Scientist: A phenylalanine lies exposed on this target's sheet, with a tyrosine on the next strand. The target is a DUF3060 domain-containing protein from an Alphaproteobacteria bacterium, possibly just one domain of it, and the design is a 91-residue minibinder.

The target sequence is: MARRASVFAAVLAGAAGMTAAAQASVNFAGTNSSFAGDCGGQDASLAGSGNAVTIRGDCRSLQIFGDGNRVLVDMAAGGSIKVYGSNNQVSWSSQGEVEVTTNGPGNTVSRAR

The starting binder is: SKNNYANGKPIYVSLDGNTVNVRLRVKDASKKQVKEIMKILRKAKIKPKKEGDYIVVPVKLPENGDFNKMGEEMDKVIETLEKAYEEVLEQ

The two are predicted to dock like this:
């Protein structure tokens, strides 16, 4: 049992309209697990330690609570990233500016694109 | 950068089960200083406990699985710990 993942929101890729995915924020909690999701232009929150997380959908906010997480995230222009914890690595992409706040040692939050 | 977090204070955040723990390291603080920090936290309506070398403030993830607004509570806890650290341990 190499990984555990808890997904509090079911995100299903819609065929044409992406209508169902746009209604739910991403809330993921896990330990040493992997997660991939789509925030549908809304909020994303991650709680846990040692997770590898990829979030698409031009999120307006990302919050991370925990340690040692690696996160790839598509952020909306004008969005925000808040990290609460230690040794998290966040790589974000956006069409514009993103506000970043970190609390705790060893966090790296950098723009990929 | 080097030893900077929470404005250079030894404040750590970790998840244990469904609880996010905010820990302030007080290894080098006297018993009196620890009591003083705890008093400041309680005045701010924060419920701390002492566990080993740490003052710990547990913040539970909401049972409904929606923790998007949890950042406001986390910010209050961290800010209050920073102020208590400055007031009691940095003179």
């Amino acid at each position: 049992m190499a990984r555990r993942a808890s997904v509090f929101a079911a995100v299903l890729a819609g065929a044409a309209g992406m209508t169902a995915a746009a209604q739910a924020s991403v809330n993921f909690a896990g330990t040493n697990s992997s997660f991939a999701g789509d925030c549908g232009g809304q909020d994303a929150s991650l709680a846990g330690s040692g997770n590898a997380v990829t979030i698409r959908g031009d999120c307006r906010s990302l919050q991370i609570f925990g340690d040692g997480n690696r996160v790839l995230v598509d952020m909306a222009a004008g969005g925000s990233i808040k990290v609460y914890g230690s040794n998290n690595q966040v790589s974000w992409s956006s069409q514009g500016e993103v506000e970043v706040t970190t609390n705790g040692p060893g966090n790296t939050v950098s723009r990929a694109r | 950068s080097k030893n900077n977090y929470a404005n250079g204070k030894p404040i750590y955040v970790s998840l244990d089960g469904n609880t996010v723990n905010v820990r302030l390291r007080v290894k080098d603080a006297s018993k009196k200083q620890v009591k003083e920090i705890m008093k400041i936290l309680r005045k701010a309506k924060i419920k701390p406990k002492k566990e080993g070398d740490y003052i710990v403030v547990p913040v539970k993830l909401p049972e409904n699985g929606d923790f998007n607004k949890m950042g406001e509570e986390m910010d209050k806890v961290i800010e209050t710990l920073e102020k208590a650290y400055e007031e009691v341990l940095e003179q």

Colleague: Those aromatics are the target's F65 and Y84, and the binder's second helix lies across them. Every structure and outcome here is computed rather than measured, with each prediction judged at the interface.

Scientist: What does L61→D do, in a binder loop?

Colleague: Computed binding goes down. L61 rests against the target's A47, whereas aspartate only grazes the target's R3. The binder's F67 and N68 also lose hydrogen bonds. A charged group is probably a poor cover for alanine's methyl, so the starting design remains the baseline.

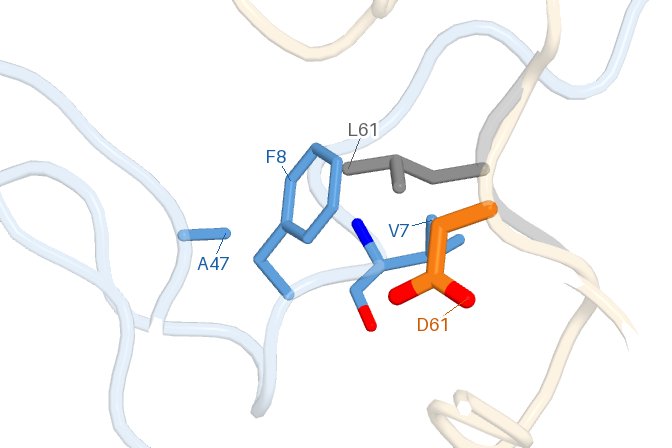
L61→D near the target's A47, V7 and F8, with the old side chain gray, the new one orange and target residues blue. The close-ups each come from a single predicted structure, whose polar contacts are dashed; only those that persist from model to model count as bonds in the text.

Scientist: And G71→F, in the second helix?

Colleague: The predicted effect is strongly negative. The backbone of G71 hydrogen-bonds to the target's Q63 and Y84, but with phenylalanine there is no reliable docked structure to examine. I infer that the helix lies too close to the sheet to fit a ring.

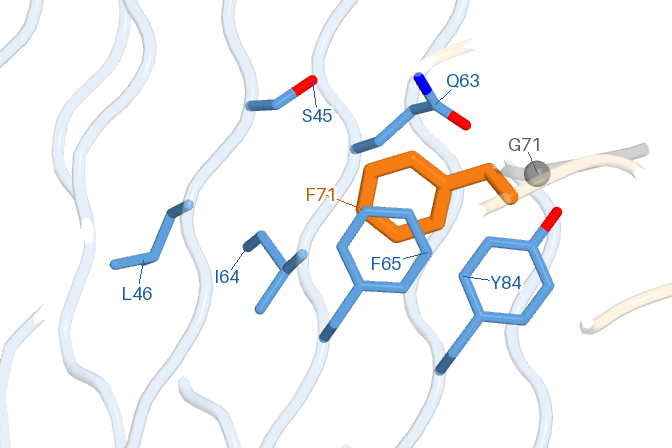
G71→F laid onto the earlier pose, with the target's Q63, F65 and Y84.

Scientist: How does F67→W compare, on the same helix?

Colleague: It scores level with the baseline. Like phenylalanine, tryptophan covers the target's N27, S45, A47 and F65, while its backbone hydrogen bond moves from N27 to Q63. The binder's N68 and G71 lose hydrogen bonds, and its K2 gains one. The patch seems to accept a larger ring without rewarding it, so F67 stays.

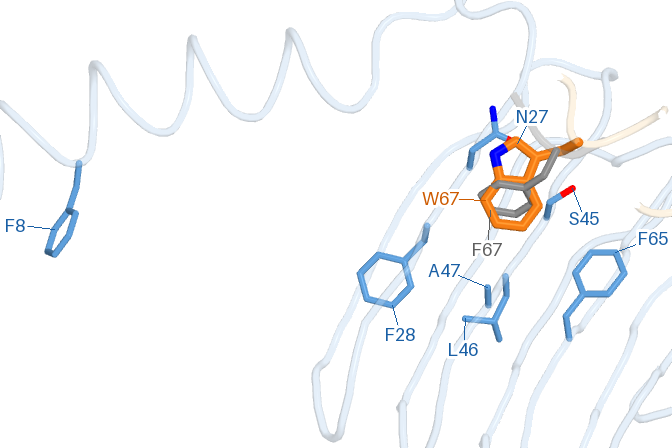
F67→W among the target's N27, S45, A47 and F65.

Scientist: What about Y5→D, in the binder's first strand?

Colleague: That variant outperforms the baseline in silico. Tyrosine leans on the target's G104 and P105, while aspartate leaves that loop and just brushes T102. Meanwhile, the binder's K2 and N4 form backbone-to-backbone hydrogen bonds with the target's V100 and T102. Removing the ring may let the strand settle along the target's sheet. Y5→D becomes part of the baseline.

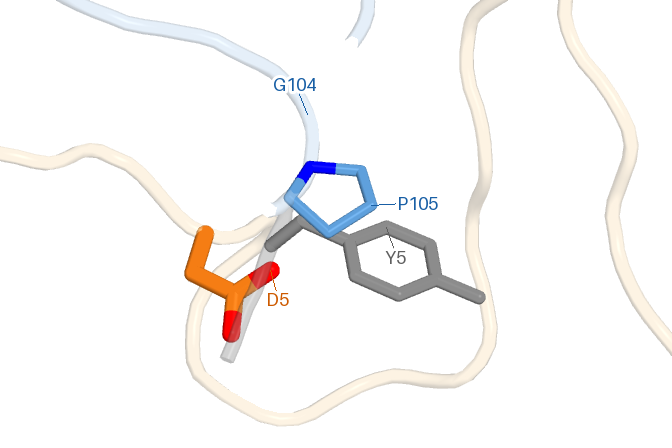
Y5→D beside the target's G104 and P105.

Scientist: Back on the second helix, what does D75→E give?

Colleague: Computed binding is about unchanged. Both acids form a salt bridge with the target's K82 and a hydrogen bond with Y84. Glutamate gives up the packing against Y84, and the binder's G71 loses its backbone bonds as F67 gains one. The carboxylate appears to work at either length, and D75 stays.

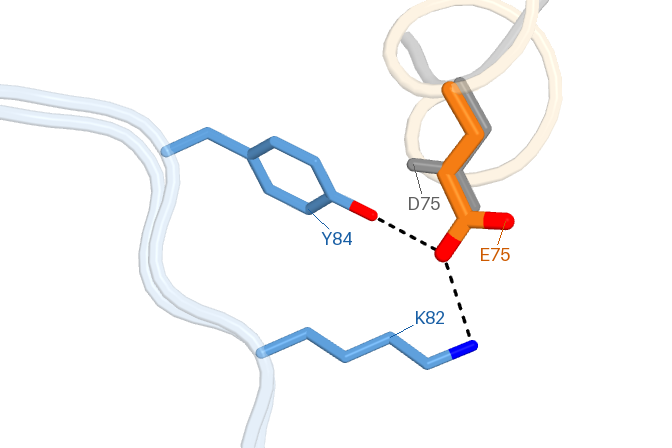
D75→E with the target's K82 and Y84.

Scientist: And F67→E?

Colleague: It scores below the baseline. Glutamate still reaches the target's N27 and S45, even hydrogen-bonding to S45, but abandons A29, A47 and F65. A polar bond apparently cannot repay the loss of a ring over that nonpolar surface.

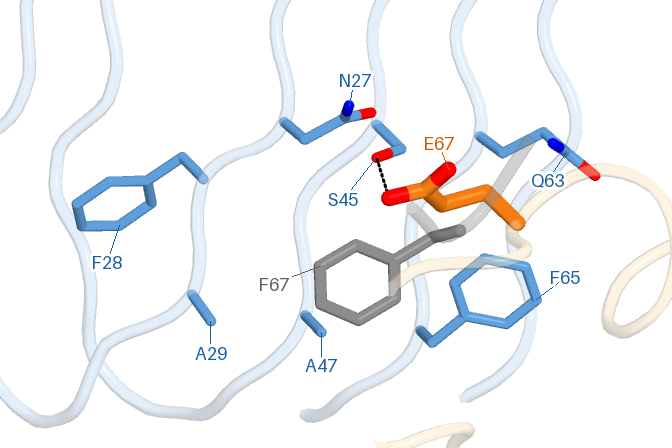
F67→E with the target's N27, A29, S45, A47 and F65.

Scientist: What happens with G65→R, in the binder loop before that helix?

Colleague: Computed binding goes up sharply. Glycine skims the target's N27, and arginine only skims N27 and A29. The backbone bond to the target's Q63 passes from the binder's G71 to F67, and G71 also loses its bond to Y84. The same exchange accompanies the neutral D75→E, so the contacts don't explain this gain. Replacing a flexible glycine might steady the loop, but that is conjecture. The baseline now carries Y5→D and G65→R.

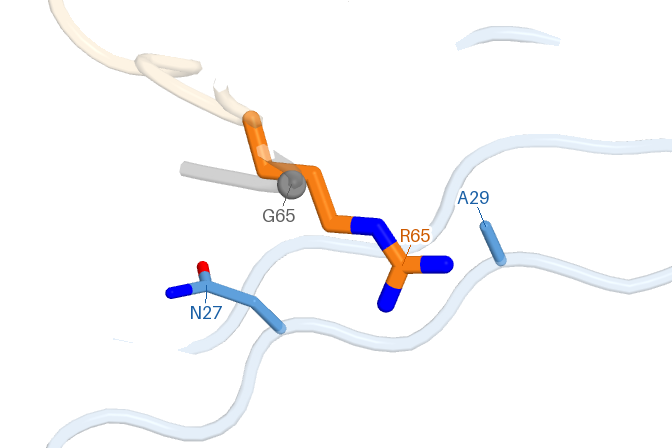
G65→R near the target's N27 and A29.

Scientist: How does L15→T fare, in the binder's second strand?

Colleague: The predicted effect is negative. In this baseline, leucine lies over the target's G48 and G66, and its backbone bonds to the target's D67. Threonine keeps that bond and the G66 contact, and adds hydrogen bonds to S49 and D67, but leaves G48. Glycines expose flat backbone, which leucine may cover better than a short polar group can.

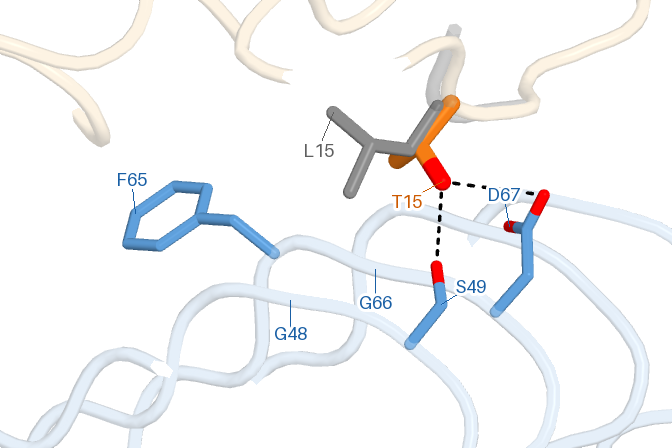
L15→T with the target's G48, S49, G66 and D67.

Scientist: What about F67→L in the binder?

Colleague: It underperforms in silico. Leucine holds on to the target's S45 and F65 but loses N27 and A47, and new contacts from the binder's first strand don't compensate. Being hydrophobic seems insufficient here without the breadth of a ring.

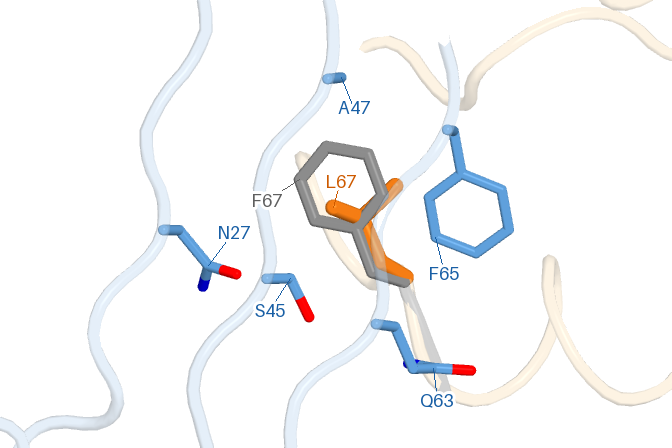
F67→L with the target's N27, S45, A47 and F65.

Scientist: And F67→Y?

Colleague: The predicted effect is neutral. Tyrosine reproduces phenylalanine's contacts with the target's N27, S45, A47 and F65, along with the backbone bond to Q63. Its hydroxyl finds no hydrogen-bond partner on the target. This fits a general preference for aromatics at this position, and the baseline keeps F67.

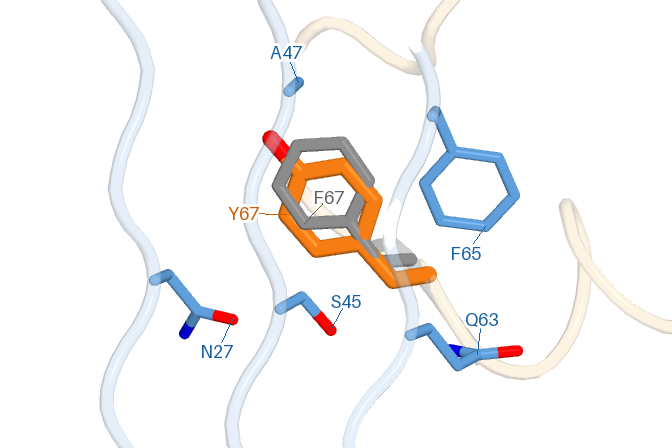
F67→Y with the target's N27, S45, A47, Q63 and F65.

Scientist: What does L15→A do?

Colleague: Computed binding goes down. Alanine retains the target's G66 and the backbone bond to D67 but, like threonine, falls short of G48. The binder's V20 picks up the target's F65, which isn't enough. This suggests that threonine's drawback is more than its polarity.

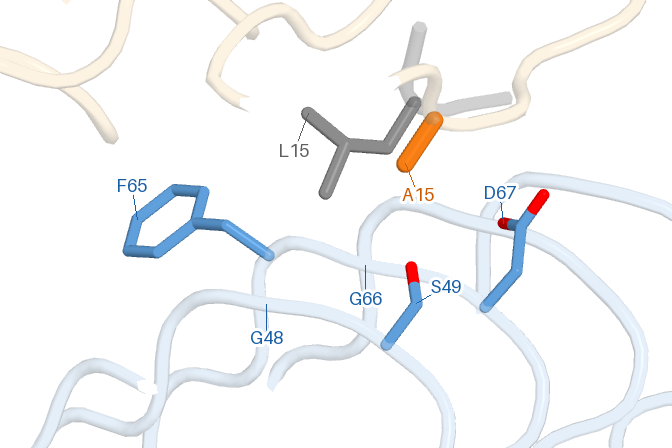
L15→A with the target's G48, G66 and D67.

Scientist: And L15→Y?

Colleague: This variant scores below the baseline. Tyrosine keeps leucine's contacts and extends to the target's S49 and D67. Elsewhere, the binder's N68 gains a hydrogen bond to the target's Q63, while the binder's V13 comes away from the target's G85. Reaching G48 is therefore not the whole story. I suspect the ring disturbs how the strand sits, while leucine covers the patch without crowding it.

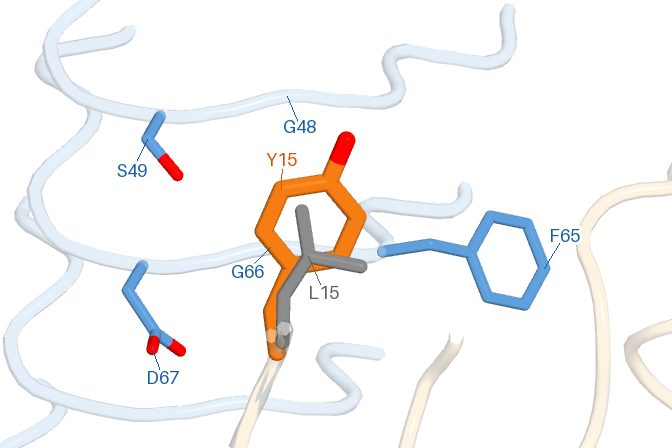
L15→Y with the target's G48, S49, G66 and D67.

Scientist: How about G71→S, in the second helix?

Colleague: It performs on a par with the baseline in silico. Glycine now only lightly meets the target's Q63, F65 and Y84. Serine nestles against Y84 and hydrogen-bonds to it through both backbone and side chain. However, the binder's F67 loses the target's A47 and Q63, and its M74 loses the target's F65. A small side chain seems to fit, with gains and losses cancelling, so G71 stays.

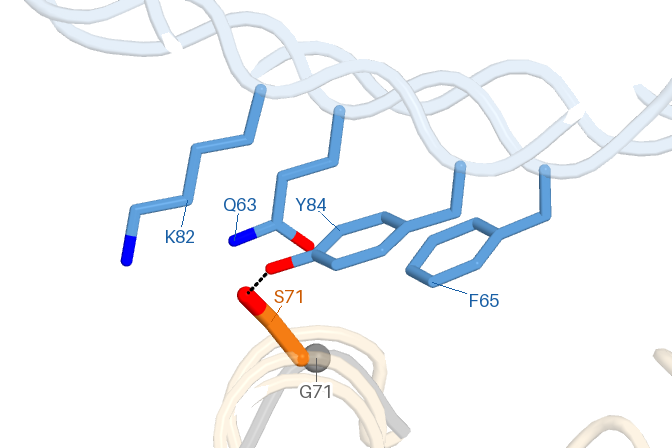
G71→S with the target's Q63, F65 and Y84.

Scientist: What comes of N4→T, in the first strand?

Colleague: Computed binding holds about steady. N4 pairs its backbone with the target's T102, while threonine makes no lasting contact with the target. That particular bond looks dispensable, which cautions against crediting it for the gain from Y5→D. N4 is retained.

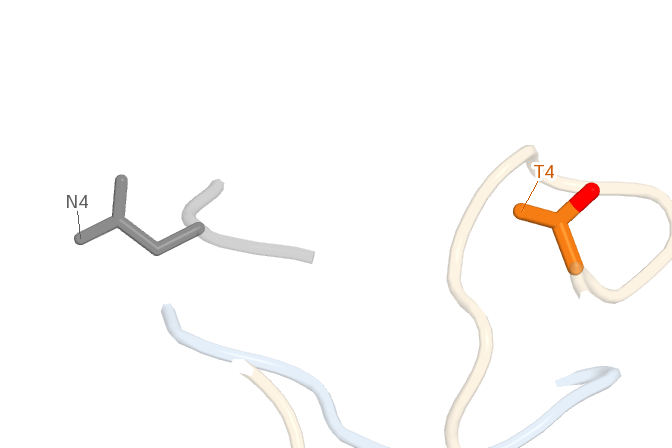
N4→T with the old binder laid onto the new pose, and no target residue close enough to be drawn.

Scientist: And N7→D, in the loop after that strand?

Colleague: The variant scores about the same as the baseline. Neither side chain engages the target consistently, so the added charge presumably faces solvent. The edit isn't adopted.

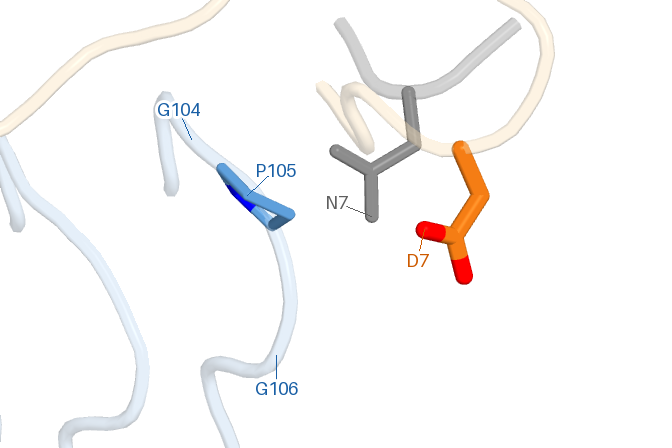
N7→D with the target's G104, P105 and G106.

Scientist: What does D5→E do in the binder?

Colleague: There is no appreciable predicted effect. Aspartate grazes the target's T102 and G104, whereas the longer glutamate settles against G104 and P105, as the original tyrosine does. Touching that loop thus seems harmless in itself, and the advantage over tyrosine may come from charge or a slimmer shape. D5 stays.

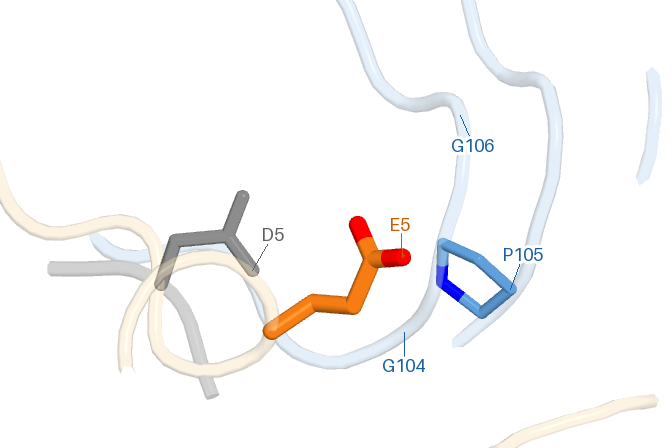
D5→E with the old binder laid onto the new pose, beside the target's G104, P105 and G106.

Scientist: And S14→D, in the second strand?

Colleague: Computed binding is essentially unchanged. Serine and aspartate both make only glancing contact with the target's D67 and S86, probably too little for the like charges to matter. S14 stays.

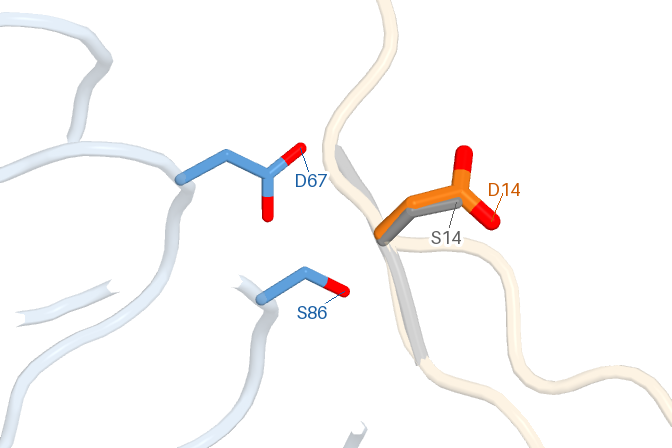
S14→D near the target's D67 and S86.

Scientist: Which design comes out best overall?

Colleague: The one carrying Y5→D and G65→R. It scores far above the start, and its interface is predicted with confidence.

Its sequence is: SKNNDANGKPIYVSLDGNTVNVRLRVKDASKKQVKEIMKILRKAKIKPKKEGDYIVVPVKLPENRDFNKMGEEMDKVIETLEKAYEEVLEQ

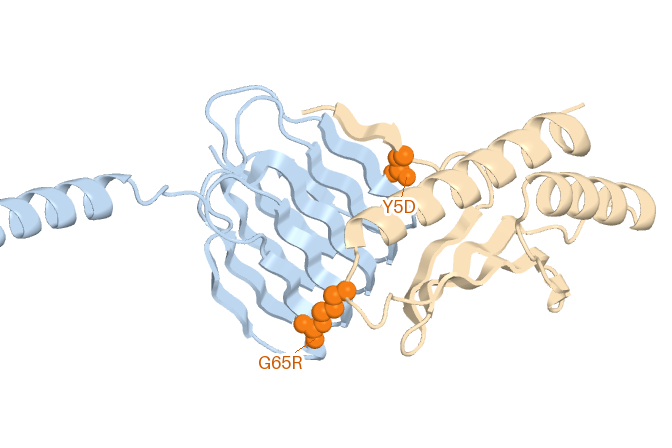
The whole final complex, with the target pale blue, the binder pale orange and the side chains that differ from the start as orange spheres.

Scientist: So what does this target want from a binder?

Colleague: The predictions favor nonpolar cover over the target's A47, F65 and Y84. On the binder, that means an aromatic at 67, whether F, Y or W, and leucine rather than aspartate at 61. The binder's V13, M70, M74 and I78 complete that cover in the model, though no variant tests them.

Around this core, they favor leucine at binder position 15 over the target's glycines, and glycine or serine at 71. Either acid at 75 pairs with the target's K82 and Y84. An acid does better than tyrosine at binder position 5, where the first strand runs along the target's V100 to T102. Arginine does much better than glycine at binder position 65, for reasons still unclear.

The predictions argue against a bulky ring at binder position 71, glutamate or leucine at 67, and either shrinking 15 or making it tyrosine. Above all, they discourage trading well-fitted nonpolar cover for extra hydrogen bonds.